# Shaping a nanobody against an archaeal JAB domain-containing protein

The surface our nanobody covers belongs to an archaeal JAB domain-containing protein: a strand mixing acidic and hydrophobic side chains, beside a loop bearing two adjacent glutamates.

Target sequence: MRRREVVVNRSVIRSILDYAKACHPKEGILLLKGSLSKNRITVNEVEIPPLAVHGFGFSNFPLHMLPLDFSVVGTAHSHPSGVLRPSITDLNKFYGRIMIIAAYPYRSEENVAVFDREGRLIEYEVVSDV

Starting nanobody: QVQLVESGGGSVQAGGSLRLSCAASGKTSDLHAMGWFRQAPGKEREGVAALNLRTLAKYYADSVKGRFTVSLDNAKNTVYLQMNSLKPEDTALYYCAATTDAEWKLDDDGLFDYWGQGTQVTVSA

Backbone model:
Amino acid sequence: MRRREVVVNRSVIRSILDYAKACHPKEGILLLKGSLSKNRITVNEVEIPPLAVHGFGFSNFPLHMLPLDFSVVGTAHSHPSGVLRPSITDLNKFYGRIMIIAAYPYRSEENVAVFDREGRLIEYEVVSDV
Amino acid sequence: QVQLVESGGGSVQAGGSLRLSCAASGKTSDLHAMGWFRQAPGKEREGVAALNLRTLAKYYADSVKGRFTVSLDNAKNTVYLQMNSLKPEDTALYYCAATTDAEWKLDDDGLFDYWGQGTQVTVSA
């Protein structure tokens, strides 16, 4: 199997949605933290990127300034437009293994989706915290 | 206006595997979710696994987590349930179900509008 299963804690989804609301109408960006285990990517925590990225939306995010941290499995960012799809610019800024997008109105898990490096929508499991 | 056809049921010994399929036809573009429910003799129907067709988020009942996998073949409008490490407690009539309700929940079968006829899964000790 060439692709790992993606598992996301429900608390991570809530944090992404809450952060997106707080940043609205500006784009928010978060680092996704978790682990790789067998054929699995687990996302159990989010982190606000370092201070050096103050005020940047996702399109201006300086990926080269991220610390080397193997627990970072991807990024999440928000779309104030409500479009639950990556743009070409988003894909050029792909970092890690997965990209999560949260789209306005940021109300529920219906507003969150996970994409691979090619911008394809990928299956993921929503779990309660362990 | 949506028809659901299940297949893949049968008998297996404990520890075995089965793969259920549910093909959807008709006006499938309005569907928000497809999933699997089951009903054992003398028990209420319960949600097993479901997949959001818009976001591809997957949800499982606690009793099947780690053993069952739901997946979508979008090209065929078909949802699968891969059932591994089967137990006698998994014996039930398994139904494919679908809904147009954006606020569907796995633990509320009343939110699902379309149902297949069911396929029997029997797991012997």
């Amino acid at each position: 199997m060439r692709r790992r299963e993606v598992v996301v804690n429900r608390s991570v989804i809530r944090s992404i949605l809450d952060y997106a609301k707080a940043c609205h109408p500006k784009e928010g960006i978060l680092l996704l933290k978790g682990s790789l285990s067998k054929n699995r990517i687990t996302v159990n925590e989010v982190e606000i990127p370092p201070l050096a990225v103050h005020g940047f939306g996702f399109s201006n995010f300086p990926l080269h300034m991220l610390p080397l941290d193997f627990s970072v499995v991807g990024t999440a960012h928000s779309h104030p437009s409500g479009v639950l799809r990556p743009s070409i610019t988003d894909l050029n800024k792909f970092y890690g293994r997965i990209m999560i997008i949260a789209a306005y109105p940021y109300r529920s898990e219906e507003n969150v989706a996970v994409f691979d490096r090619e911008g394809r929508l990928i299956e993921y499991e929503v779990v309660s915290d362990v | 206006q949506v028809q659901l056809v299940e297949s893949g049921g049968g008998s297996v010994q404990a520890g075995g595997s089965l793969r259920l399929s549910c093909a959807a036809s008709g006006k499938t573009s309005d569907l928000h979710a497809m999933g699997w429910f089951r009903q054992a003799p003398g028990k209420e129907r319960e949600g097993v696994a479901a997949l959001n067709l818009r976001t591809l988020a997957k949800y499982y009942a606690d009793s099947v987590k780690g053993r069952f996998t739901v997946s979508l073949d979008n090209a065929k409008n078909t949802v699968y349930l891969q059932m591994n490490s089967l137990k006698p407690e998994d014996t039930a009539l398994y139904y494919c179900a679908a809904t147009t309700d954006a606020e569907w929940k796995l633990d509320d079968d009343g939110l699902f509008d379309y149902w297949g006829q069911g396929t029997q899964v029997t797991v012997s000790a």

Every structure and outcome here is computed, and none is measured. Numbering runs sequentially along each chain, without an antibody scheme.

At the start, the binder's CDR2 loop lies along the strand, with L56 and K58 both making backbone hydrogen bonds to target Y124, and K58 another to target V126. Binder N52 and Y59 hydrogen-bond to target E110 and E109, respectively. Each trial edits the best binder so far, our baseline, and is compared with it.

## Trial 1

Quick sanity check on K58->R + A102->P: gain, loss, or wash?

Prediction: A large loss.

Arginine keeps the backbone bonds but gives up lysine's salt bridge to target E123, leaning toward E125 instead. Proline adds packing against target E110. The missing bridge is a plausible cause, though proline may also constrain CDR3.

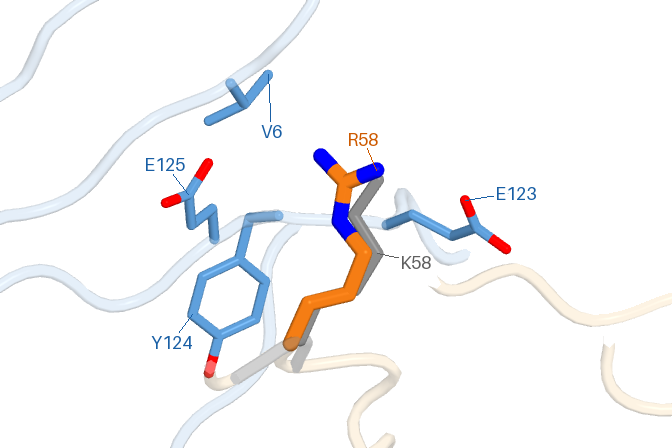
K58->R, with the old side chain gray, the new one orange, and target E123, Y124 and E125 blue. Each close-up shows one of several predicted models, with close polar atoms joined by dashes; only those that persist from model to model count as bonds in the text.

## Trial 2

How would T55->Q + Y59->I change the interaction with the target?

Prediction: It would weaken it greatly.

No reliable bound arrangement emerges. Isoleucine cannot supply tyrosine's hydrogen bond to target E109, and glutamine may be too long where threonine meets target E110.

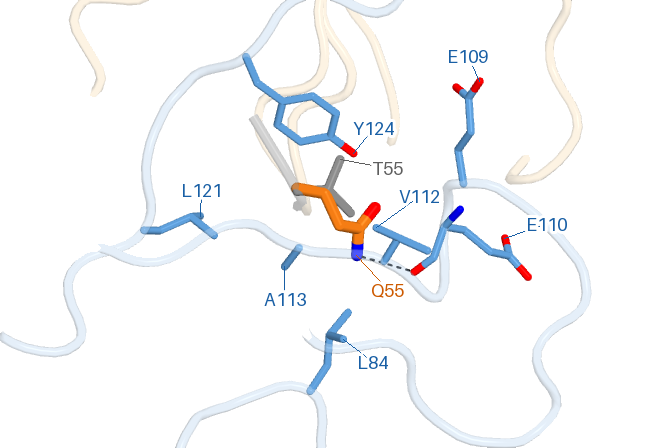
T55->Q near target E109, E110 and A113.

## Trial 3

Would R54->L + L56->M count as affinity maturation?

Prediction: No, it erodes affinity sharply.

In the baseline, binder R54 only grazes target L121, while L56 rests against target L121, I122 and E123. The variant cannot be placed with confidence, leaving the cause unclear.

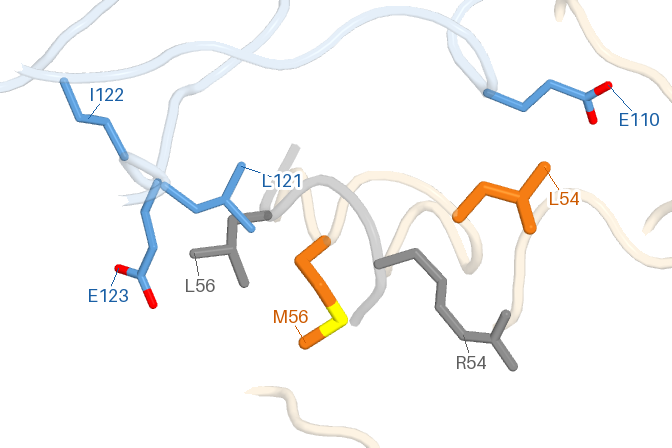
R54->L + L56->M near target L121, I122 and E123.

## Trial 4

Does L51->I + T55->I leave the target bound more firmly than the baseline does?

Prediction: Yes, more firmly.

Binder I51 settles against target E123, which leucine only brushes. I55 keeps threonine's contact with target E110 and adds A113. Closer packing at either position could explain the gain, and both edits carry forward.

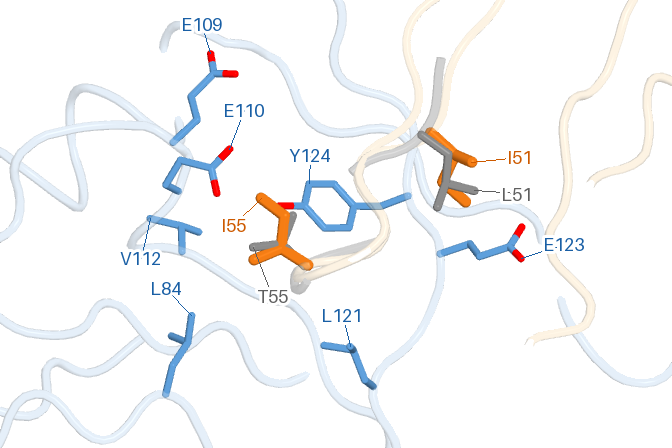
L51->I + T55->I near target E110, E123 and Y124.

## Trial 5

Is N52->Y + I55->S a gain, a loss, or a wash?

Prediction: A gain.

Tyrosine trades asparagine's hydrogen bond to target E110 for one to E109 and lies against both glutamates. Serine retains isoleucine's contacts and adds a hydrogen bond to the target E109 backbone.

Nearby, binder R54 now bonds to the target G82 backbone and contacts target L84. Binder A57 reaches target E109, while L56 leaves target I122. The loop seems better seated overall, and both edits join the baseline.

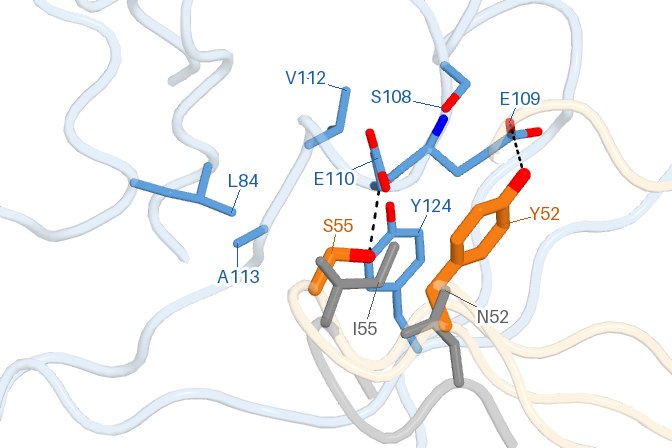
N52->Y + I55->S near target E109, E110 and A113.

## Trial 6

What would S55->D + K58->S do to the interaction?

Prediction: It would weaken it severely.

The modelled placement becomes unreliable. Adding a negative charge near the target's glutamates while removing the lysine that pairs with target E123 probably suits this acidic surface poorly.

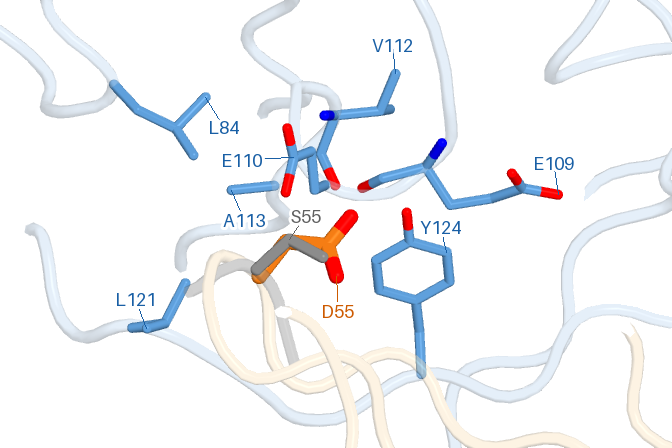
S55->D, overlaid on the baseline pose, near target E109, E110 and A113.

## Trial 7

Would Y52->N + A102->K mature affinity?

Prediction: No, affinity falls steeply.

Asparagine loses tyrosine's hold on target E109 and scarcely reaches E110. Lysine loses alanine's backbone bond to target S108 and forms no salt bridge. Binder R54 and S55 also lose their hydrogen bonds, suggesting that Y52 helps position its neighbours.

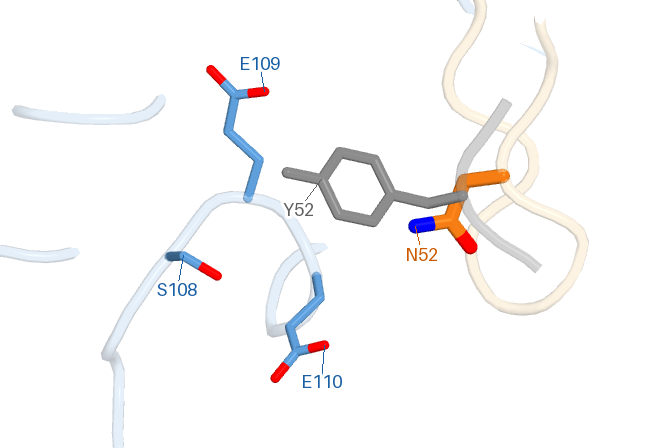
Y52->N near target S108, E109 and E110.

## Trial 8

With R54->F + S55->K, is the target held more firmly?

Prediction: No, far less firmly.

No convincing complex appears. Phenylalanine's side chain cannot hydrogen-bond to the target G82 backbone, and lysine, despite its complementary charge, may crowd serine's place beside target E109.

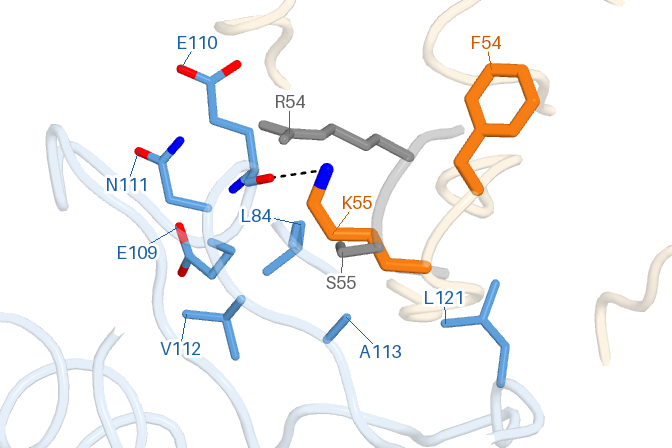
R54->F + S55->K near target L84, E109 and E110.

## Trial 9

A quick check on S55->F + Y59->R: gain, loss, or wash?

Prediction: A heavy loss.

Both original residues hydrogen-bond to target E109, and Y59 also covers target V126. The variant's position is uncertain, so crowding at 55 and the missing ring at 59 are only possible explanations.

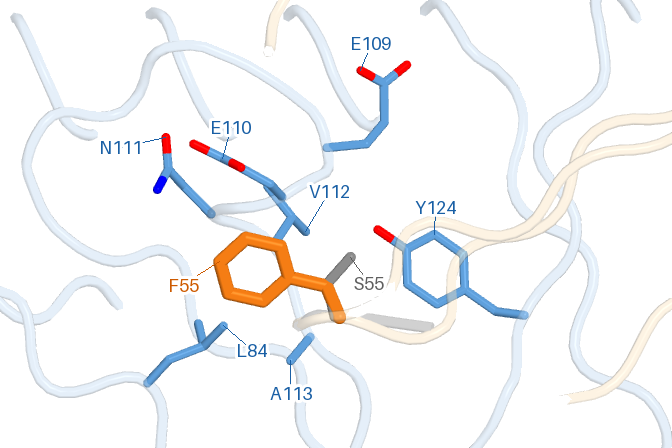
S55->F, overlaid on the baseline pose, near target E109, E110 and A113.

## Trial 10

How would R54->N + A57->G affect the interaction?

Prediction: It would weaken it greatly.

The shorter asparagine loses arginine's contacts with target G82 and L84. Glycine gives up alanine's packing against target E109 and Y124 and may loosen the loop. Binder Y52 also loses its hydrogen bond to target E109.

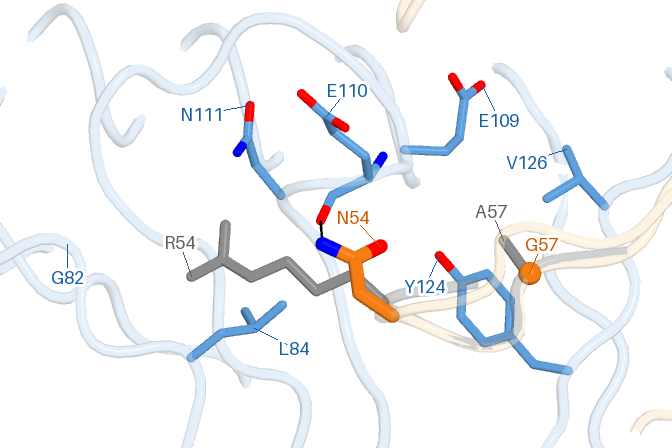
R54->N + A57->G near target G82, L84, E109 and Y124.

## Trial 11

Is H32->K + D107->S an affinity-maturing change?

Prediction: Yes, it matures affinity.

In CDR1, lysine replaces histidine's hydrogen bond to target E110 with a salt bridge, although binder Y52 loses its bond to target E109. Binder position 107 makes no stable contact before or after. The bridge is the visible explanation, but removing a negative charge could also help. Both edits carry forward.

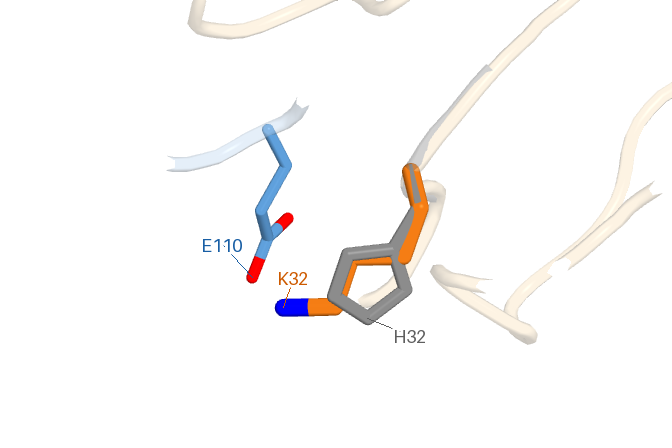
H32->K beside target E110.

## Trial 12

Do you expect A57->P + E103->Q to hold the target more firmly than the baseline?

Prediction: No, much less firmly.

Proline preserves alanine's contacts with target E109 and Y124, but neutral glutamine loses the salt bridge to target R107. Binder R54 also releases target G82 and L84, and A102 loses its bond to target S108. A backbone bond gained between binder L72 and target E123 apparently cannot compensate.

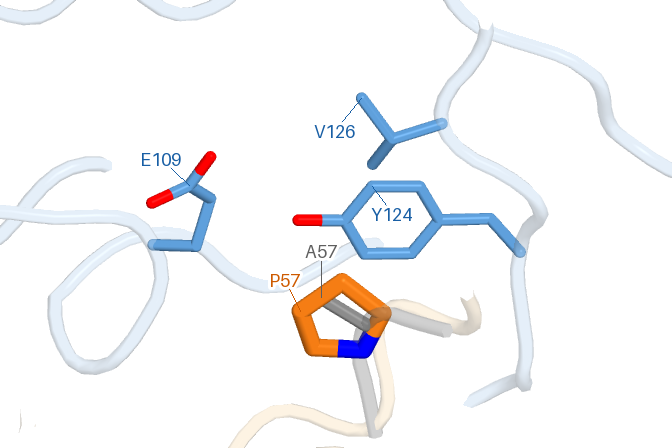
A57->P near target E109, Y124 and V126.

## Trial 13

Gain, loss, or wash for Y52->R + A102->S?

Prediction: A loss.

Arginine keeps tyrosine's packing and forms salt bridges with target E109 and E110, but binder K32 loses its own bridge, perhaps through competition. Position 102 loses its backbone bond to target S108, and binder I51 its packing against target E123. New salt bridges can evidently come with costs elsewhere.

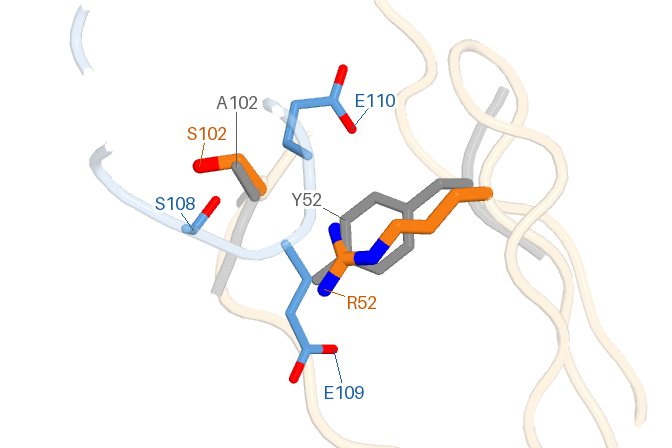
Y52->R + A102->S near target S108, E109 and E110.

## Trial 14

How would the interaction respond to K32->I + S55->I?

Prediction: It would weaken sharply.

The isoleucines forfeit the salt bridge to target E110 and the bond to the target E109 backbone. Binder Y52 leaves target E109, and R54 leaves target G82 and L84. Since I55 is part of the gain in trial 4, its value may depend on its neighbours and on what it replaces.

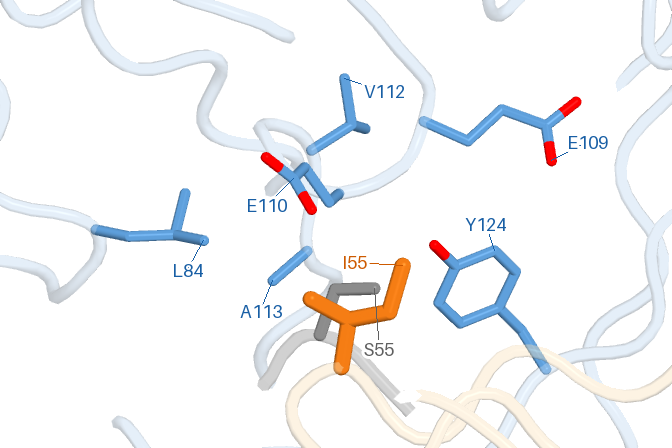
S55->I near target E109, E110 and A113.

## Trial 15

Would you call Y52->G + S55->P affinity-maturing?

Prediction: No, it erodes affinity severely.

The binder finds no dependable placement. Glycine removes the ring lying against target E109 and E110, while proline removes serine's hydrogen-bond donors. Either could also reshape CDR2.

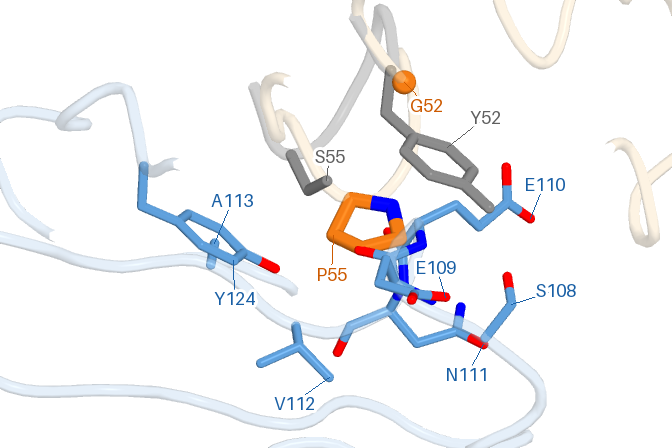
Y52->G + S55->P, overlaid on the baseline pose, near target E109, E110 and A113.

## Trial 16

Is the target bound more firmly after S55->R + A102->S?

Prediction: No, far less firmly.

Arginine keeps the bond to the target E109 backbone and adds one to target Y124. S102 exchanges alanine's bond to target S108 for one to E110. Yet binder K32 loses its salt bridge, and Y52 its packing against target E109. Both trials containing A102->S lose that bridge, which casts suspicion on the edit without isolating it.

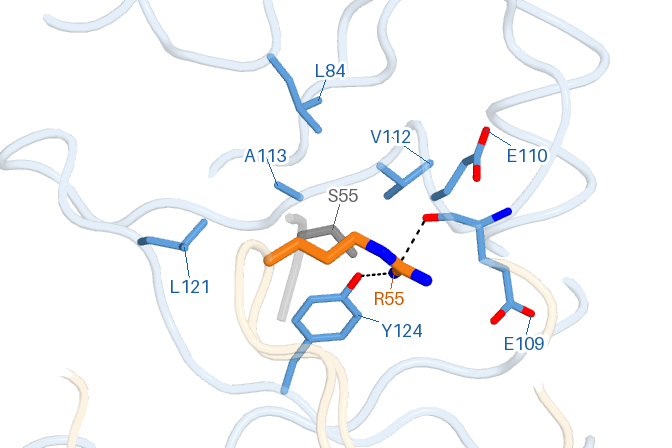
S55->R near target E109, E110 and Y124.

## Trial 17

Where does L56->P + Y59->V land: gain, loss, or wash?

Prediction: A large loss.

Proline retains leucine's contacts, including the backbone bond to target Y124. Valine loses tyrosine's bond to target E109 and only skims V126. Binder R54 also leaves target G82 and L84, and S55 leaves target A113, so either edit may disturb the wider loop.

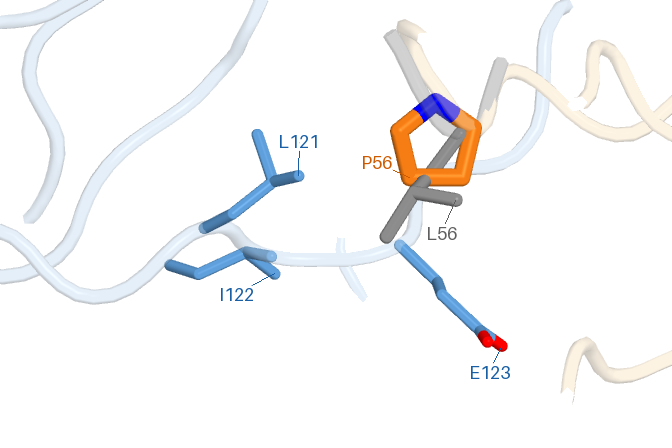
L56->P near target L121, I122 and E123.

## What does this target want?

The best design comes from trial 11 and carries H32->K + L51->I + N52->Y + T55->S + D107->S. It is predicted to bind far better than the start, with a confidently modelled interface.

Final nanobody: QVQLVESGGGSVQAGGSLRLSCAASGKTSDLKAMGWFRQAPGKEREGVAAIYLRSLAKYYADSVKGRFTVSLDNAKNTVYLQMNSLKPEDTALYYCAATTDAEWKLSDDGLFDYWGQGTQVTVSA

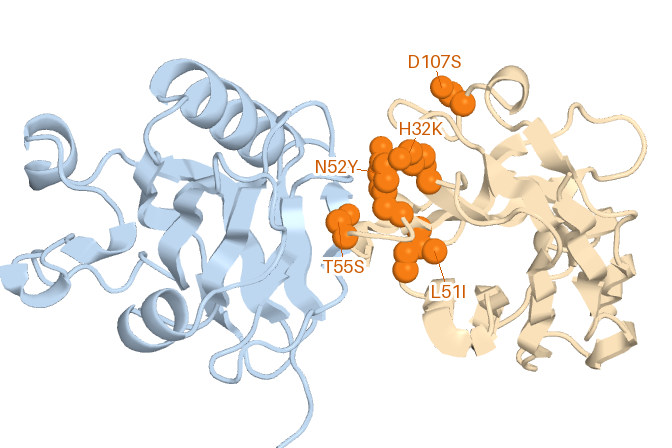
The final complex, with the target pale blue, the binder pale orange, and side chains that differ from the start as orange spheres.

The predictions favor a CDR2 whose backbone pairs with the target strand through positions 56 and 58, supported by packing from binder I51, L56, A57 and Y60. They also favor well-placed charges: binder K32 against target E110, K58 against target E123, and E103 against target R107.

Around the target's loops, the preferred binder has tyrosines at 52 and 59, a small hydrogen-bonding serine at 55, a long arginine at 54 reaching target G82 and L84, and alanine at 102.

Because the edits come in pairs, single-position preferences remain inferences. With that caution, the predictions argue against bulky, acidic or proline replacements for S55, removing either tyrosine, shortening R54, and adding contacts at the expense of existing salt bridges.